# Designing a minibinder against a DUF1934 protein

A cysteine, set in a loop just after a proline, marks this site on a DUF1934 domain-containing protein from unclassified Eubacteriales. Nearby strands carry a mix of hydrophobic and charged side chains. All structures and binding effects here are model predictions, not experimental findings.

Target sequence: MVERAVKIEVKGTSDGQTIELKTTGKYIKKNESEYLEYLDDDNVRNYMKIEKDSIYLTKYTNPPTNMIFKEKEKHEFKYQTPCGSMDMSILTKELKVNQQGYDYDICIRYDMIVSEEIMEKELTILVR

Starting binder: MIIKASRKNPEYQEIAGNIIYLHAKLKYLEEELKGKTKEEKKEIRKVKRAYLRNILFKAGFDF

Computed backbone of the complex, before any changes:
Amino acid sequence: MVERAVKIEVKGTSDGQTIELKTTGKYIKKNESEYLEYLDDDNVRNYMKIEKDSIYLTKYTNPPTNMIFKEKEKHEFKYQTPCGSMDMSILTKELKVNQQGYDYDICIRYDMIVSEEIMEKELTILVR
Amino acid sequence: MIIKASRKNPEYQEIAGNIIYLHAKLKYLEEELKGKTKEEKKEIRKVKRAYLRNILFKAGFDF
């Protein structure tokens, strides 16, 4: 198992607004699988499995939220609030994982589908 | 046009709001759409999308 401290910049763009997170985290290589672990600005742990053609993101909300990004696939999940459960779907339109040495440039263009609305989103993750 | 925002920006913290309130407003807007014309639905959906955007931000689904 290999572990390395990394700088992580996450940029999300939706409806002309951009939200950025700059944090530090841990890169983990376990067997042939590669992972990122980091805290967001709300101190919620994020655990991301990185594969060539897919990204699996677990946000440790209570209960945990599991998100799957696979190009041209639609994956459902639920988000719990005190007012009830929200059904959400991710339709991934384009997924690019570019690695040079220990550096990652990940770009995900997807639709978040919720309440009969389609929210077009672009997510960029830079790992250094 | 891209407007840069940060979760640490005070203005953006104010927009996030209370998830209970945001979800309740979303449900109200879903009911309000019933029986409306296409033009009326467009205006209601614009507001609904704004609440959805804030819910997604509060939930951390922007990244």

The 63-residue binder has an opening loop, two helices and a short tail. Each candidate makes its replacements in the running best, initially this starting binder.

## Candidate 1

What do Lys8Ser in the opening loop and Phe57Lys and Gly60Leu in helix 2 do?

Result: Predicted binding is much weaker, and no reliable pose emerges. Binder Lys8 had rested against target Asp41, Phe57 against target Ile19, and Gly60's backbone had hydrogen-bonded to target Lys59. Putting a charge beside hydrophobic Ile19 may be costly, but the effects cannot be separated.

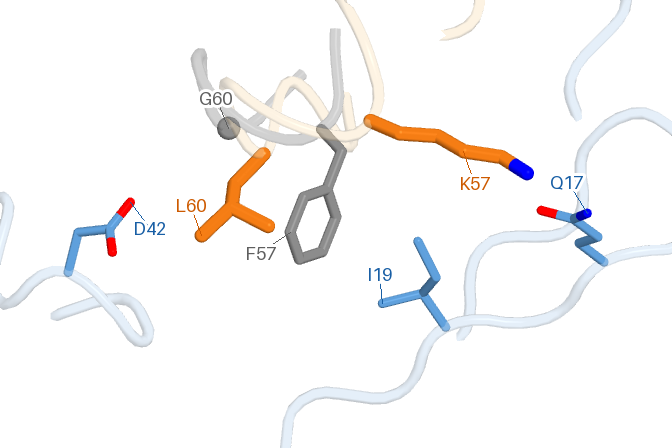
Phe57Lys and Gly60Leu with target Gln17, Ile19 and Asp42; old side chains are gray, new ones orange and target residues blue. Dashes in these pictures mark polar contacts in a single prediction; the description keeps to bonds found in a majority of the models.

## Candidate 2

How does helix 2 respond to Arg49Tyr and Leu52Ile?

Result: The candidate scores far below the running best, with its placement uncertain. Binder Arg49 had formed salt bridges with target Asp15 and Glu117, which neutral tyrosine cannot make. Isoleucine's branching may also disturb the fit Leu52 had against target Val114 and Met119.

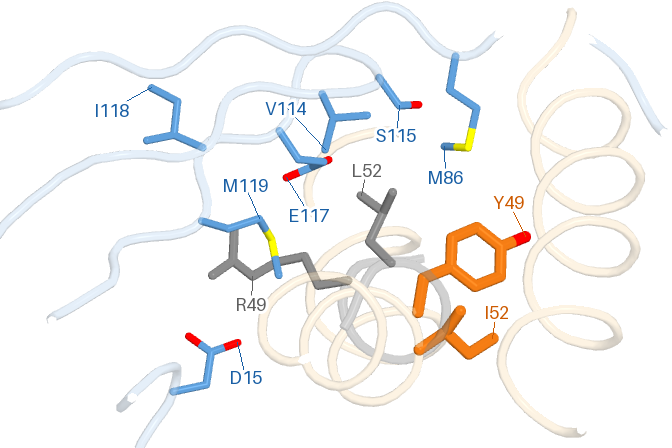
Arg49Tyr and Leu52Ile, laid onto the earlier pose, with target Asp15, Val114, Glu117 and Met119.

## Candidate 3

What about larger side chains, Ala24Ile in helix 1 and Phe63Tyr in the tail?

Result: Predicted binding is about unchanged, so neither is kept. Binder Tyr63 retains the contact with target Ile19 and adds Val10, Leu21 and Asp40. Binder position 24, which only grazed target Cys83, now has no lasting contact. Extra contacts need not bring an improvement.

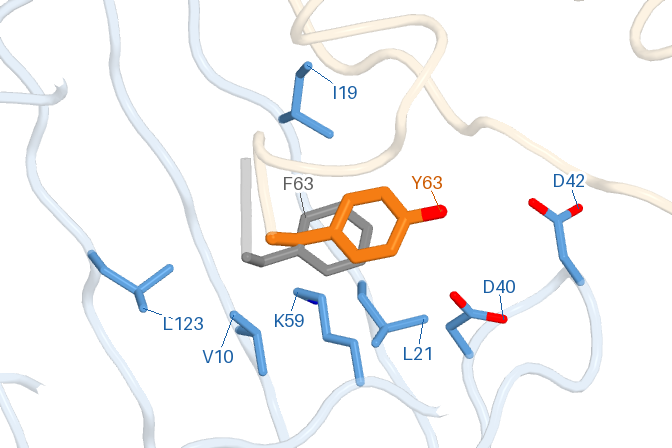
Phe63Tyr with target Val10, Ile19, Leu21, Asp40 and Lys59.

## Candidate 4

How do Arg7Gln in the opening loop and Ala59Ser in helix 2 fare?

Result: The candidate scores level with the running best, which stays. Binder position 7 loses its salt bridge to target Asp42. In a shifted pose, binder position 59 trades packing on target Tyr79 for a backbone hydrogen bond to it and contact with Thr81. These changes may cancel.

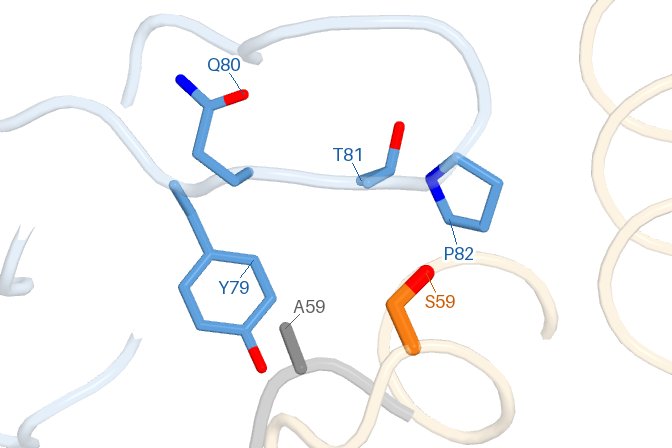
Ala59Ser with target Tyr79, Gln80, Thr81 and Pro82.

## Candidate 5

What follows from Leu56Ala and Phe61Tyr, both in helix 2?

Result: Predicted binding becomes far weaker, without a dependable pose. Binder Leu56 had nestled against target Met88, Met112 and Met119, and Phe61 against target Met67, Phe77 and Tyr79, among others. Shortening one and adding a hydroxyl to the other plausibly spoils this hydrophobic packing.

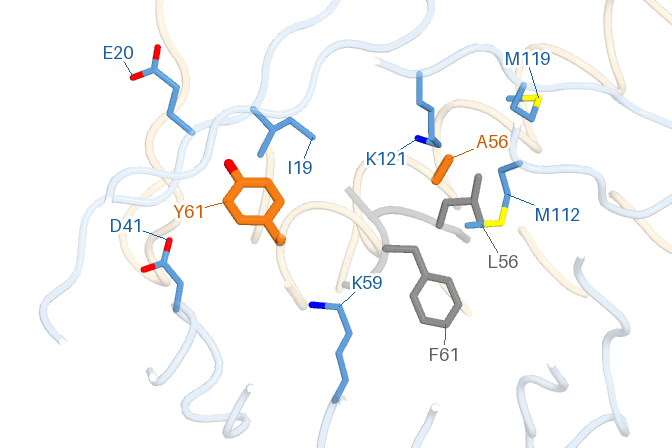
Phe61Tyr and Leu56Ala, laid onto the earlier pose, with target Ile19, Lys59, Met112, Met119 and Lys121.

## Candidate 6

What happens with Ile3His and Ala5Val in the opening loop, plus Gly60Thr in helix 2?

Result: It scores below the running best. Binder position 3 loses its backbone pairing with target Thr18, and position 5 keeps that pairing but loses the one with Glu20. The pose shifts, and binder Thr60 leaves target Lys59 to touch Ser14 and hydrogen-bond to Lys121. Looser pairing along the strand may outweigh this gain.

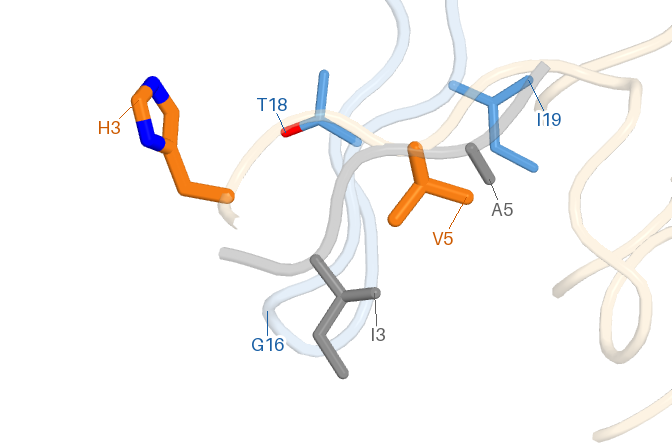
Ala5Val and Ile3His with target Gly16, Thr18 and Ile19.

## Candidate 7

How do two lysines, Met1Lys at the chain's start and Arg45Lys in helix 2, affect things?

Result: Predicted binding is stronger, and this becomes the running best. Binder position 1 still only brushes target Gly16, while position 45 gives up its salt bridge to target Glu117. Binder Phe63 gains contact with target Asp40, but the contacts do not really explain the improvement.

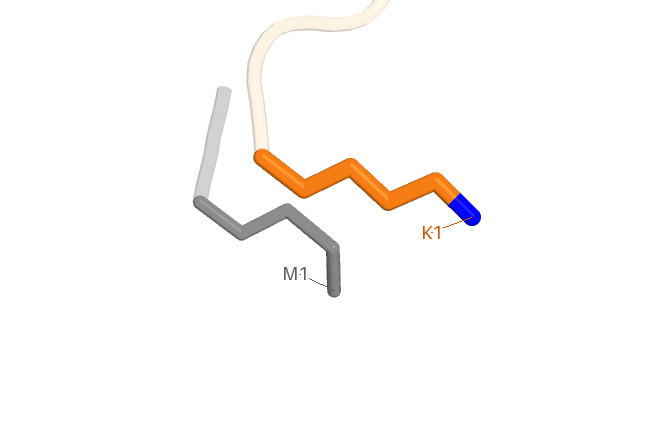
Met1Lys, with no target residue close enough to draw.

## Candidate 8

What if His23Phe in helix 1 accompanies Phe61Tyr in helix 2?

Result: The pair scores below the running best. Binder Phe23 still lies against target Cys83 and Met86 but cannot make histidine's hydrogen bond to Thr81. Binder Tyr61 stays by target Met67 and Phe77 while losing Lys59, Tyr79 and Met112. Both candidates carrying Tyr61 have declined, hinting that its hydroxyl fits poorly here.

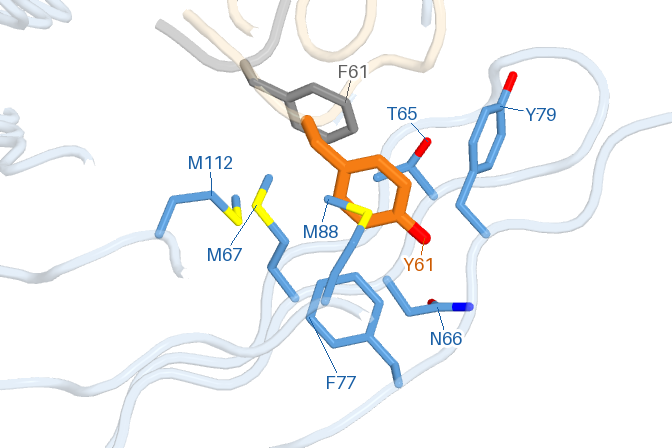
Phe61Tyr with target Thr65, Met67, Phe77, Tyr79, Met88 and Met112.

## Candidate 9

Where do Ala24Tyr and Glu30Tyr in helix 1, with Ala59Asp in helix 2, lead?

Result: Predicted binding is much weaker, and no convincing pose is found. Binder Ala24 had skimmed target Cys83, Glu30 had hydrogen-bonded to target Ser115, and Ala59 had touched target Tyr79. Since serine at 59 appeared tolerable, aspartate's charge is one suspect, though the bulky tyrosines could also contribute.

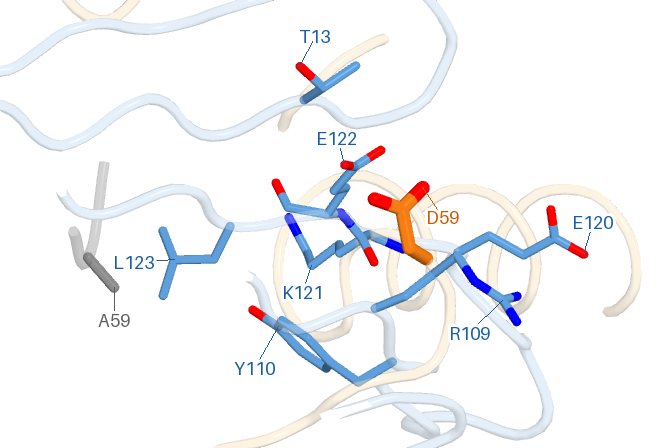
Ala59Asp, laid onto the earlier pose, with target Tyr110, Glu120, Lys121 and Leu123.

## Candidate 10

What comes of Glu31Lys in helix 1 with Lys58Leu and Gly60Asp in helix 2?

Result: This candidate scores far above the running best and takes its place. The pose shifts. Binder position 58, previously just brushing target Asp42, now packs against Tyr79 and Pro82 and bonds to Tyr79 through its backbone. Binder Asp60 exchanges the backbone bond to target Lys59 for a salt bridge with Lys121, a hydrogen bond to Ser14 and contact with Ile19.

Position 31 stays off the interface. Hydrophobic packing and complementary charge probably explain the gain, though no replacement is isolated.

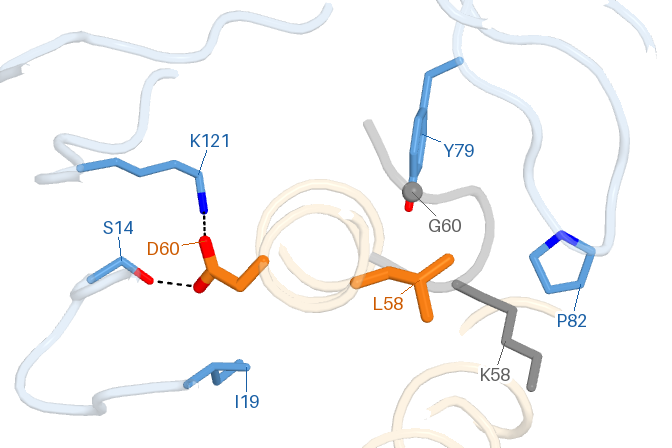
Gly60Asp and Lys58Leu, with the old binder laid onto the new pose, beside target Ser14, Ile19, Tyr79, Pro82 and Lys121.

## Candidate 11

How do Lys8Ser in the opening loop and Lys45Arg in helix 2 play out?

Result: Predicted binding is far weaker. Binder Arg45 regains its salt bridge to target Glu117, while position 8 loses its faint contact with target Asp42. The pose moves, and binder Ile2 and Ile3 lose their packing on target Gln17, Thr18 and Glu20. That disruption may cost more than the bridge returns.

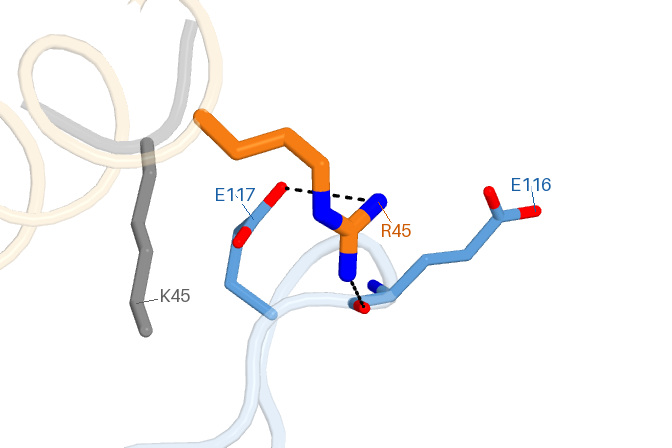
Lys45Arg, with the old binder laid onto the new pose, beside target Glu116 and Glu117.

## Candidate 12

What about Ile2Val in the opening loop, with Arg49Lys and Asp60Gly in helix 2?

Result: The score falls far below the running best. Binder position 2 leaves target Thr18 and Glu20, and Lys49 touches target Glu117 without arginine's salt bridge. Gly60 forfeits the bonds to target Ser14 and Lys121. The pose shifts and binder Ile3 loses its backbone pairing too, so several losses probably contribute.

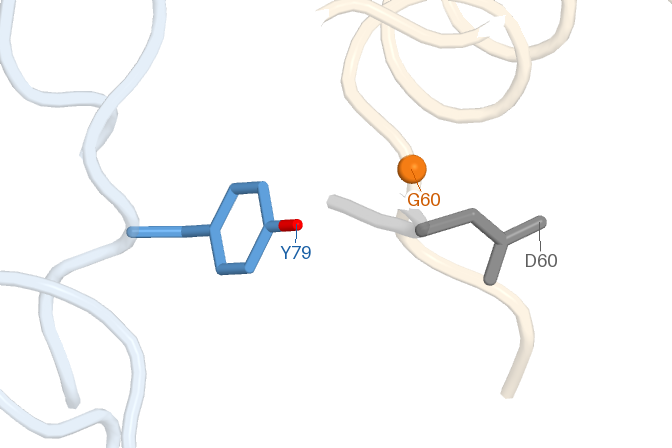
Asp60Gly, with the old binder laid onto the new pose, beside target Tyr79.

## Candidate 13

How does helix 2 take Lys48Met and Leu58Ile?

Result: Much weaker binding is predicted. Binder position 48 loses only a glancing contact with target Ser115. Binder Ile58, however, scarcely reaches target Tyr79, losing leucine's backbone bond to it and its packing on Pro82. Leucine and isoleucine are isomers, which suggests that shape matters here as well as hydrophobicity.

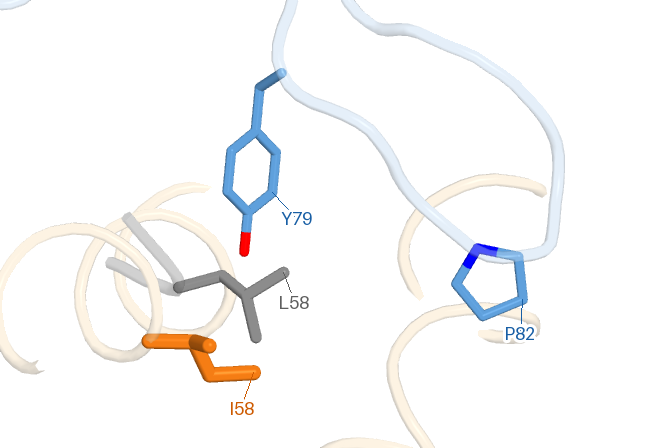
Leu58Ile with target Tyr79 and Pro82.

## Candidate 14

What do Ala5Ser and Ser6Asp do in the opening loop?

Result: They score far below the running best, leaving the pose unresolved. Binder Ala5 had paired its backbone with target Glu20, and Ser6 had hydrogen-bonded to target Asp42. Aspartate at 6 would bring negative charge toward the target's Asp40, Asp41 and Asp42, making repulsion a reasonable explanation.

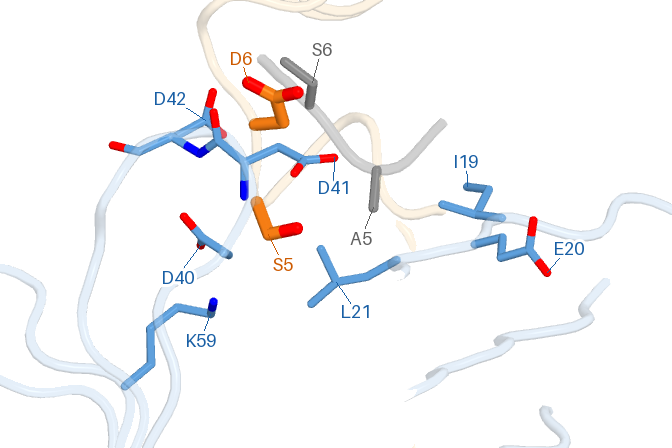
Ala5Ser and Ser6Asp, laid onto the earlier pose, with target Glu20, Leu21, Asp40, Asp41 and Asp42.

## Candidate 15

What is the effect of Asn9Ser in the opening loop and Glu43Leu in helix 2?

Result: Predicted binding is stronger, and both carry into the new running best. Neither position holds a lasting target contact before or after. Binder Ile3 gains packing on target Ile19 while Ile2 loses target Thr18, which leaves the improvement largely unexplained.

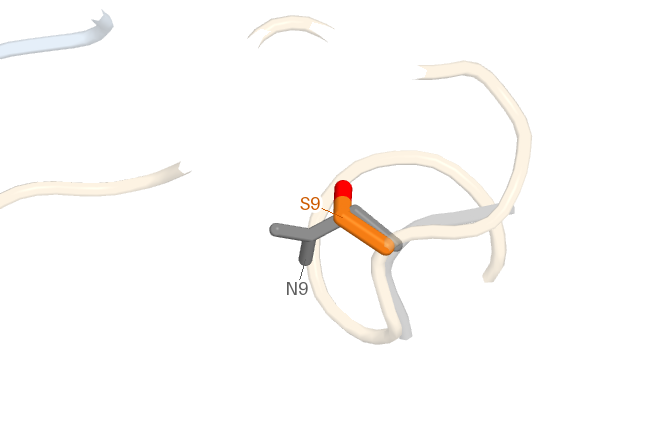
Asn9Ser, with no target residue close enough to draw.

## Candidate 16

How do Ala5Ile in the opening loop and Asp62Gly in the tail compare?

Result: They score below the running best and are dropped. Binder Ile5 keeps alanine's contacts with target Glu20 and Leu21 and adds Ile19. Gly62 loses aspartate's packing on target Lys59 and Tyr79 and its hydrogen bond to Tyr79. Binder Ala59 also loses its backbone bond to that tyrosine, suggesting a looser hold there.

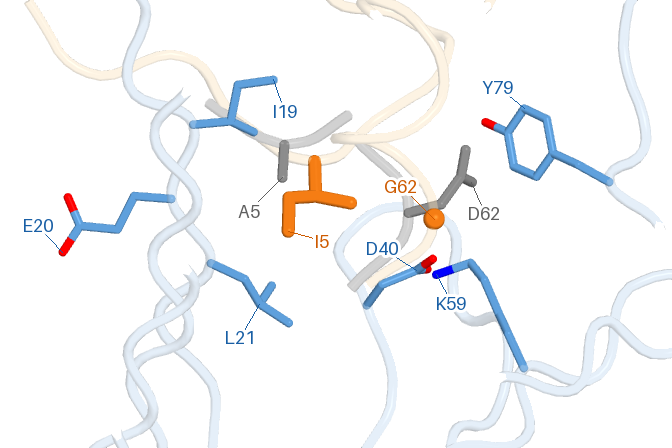
Ala5Ile and Asp62Gly with target Ile19, Glu20, Leu21, Lys59 and Tyr79.

## What this target wants

Candidate 15 is the overall best, scoring far above the start with a confidently predicted interface. It carries Met1Lys, Asn9Ser, Glu31Lys, Glu43Leu, Arg45Lys, Lys58Leu and Gly60Asp.

Final binder: KIIKASRKSPEYQEIAGNIIYLHAKLKYLEKELKGKTKEEKKLIKKVKRAYLRNILFLADFDF

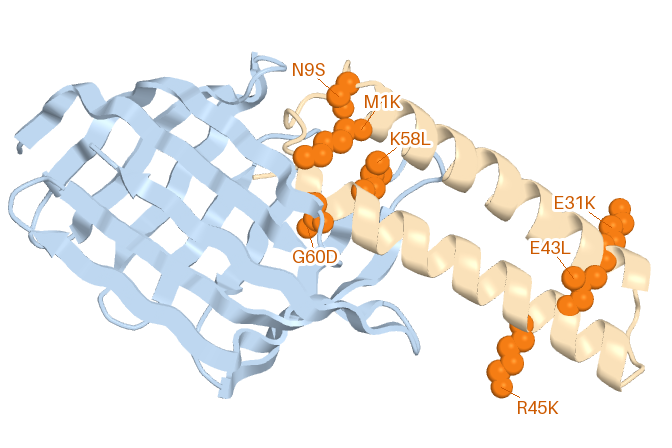
The final complex, with the target pale blue, the binder pale orange and side chains that differ from the start as orange spheres.

The predictions favor an opening loop whose Ile3 and Ala5 pair backbones with the target strand at Thr18 and Glu20, followed by a neutral Ser6 bonding to target Asp42. They favor hydrophobic binder side chains at 52, 55, 56, 57, 61 and 63, covering target Ile19, Val114 and the methionine-rich surface. Around target Tyr79, they prefer leucine at binder position 58, a small uncharged residue at 59 and aspartate at 62. Charges should be complementary, with binder Asp60 facing target Lys121 and binder Arg49 and Arg53 facing target Glu117.

Replacements were always tested in groups, so the warnings are tentative. The predictions argue against aspartate at binder positions 6 or 59, serine at 8, arginine at 45, isoleucine at 58, and removing the side chain of Asp60 or Asp62.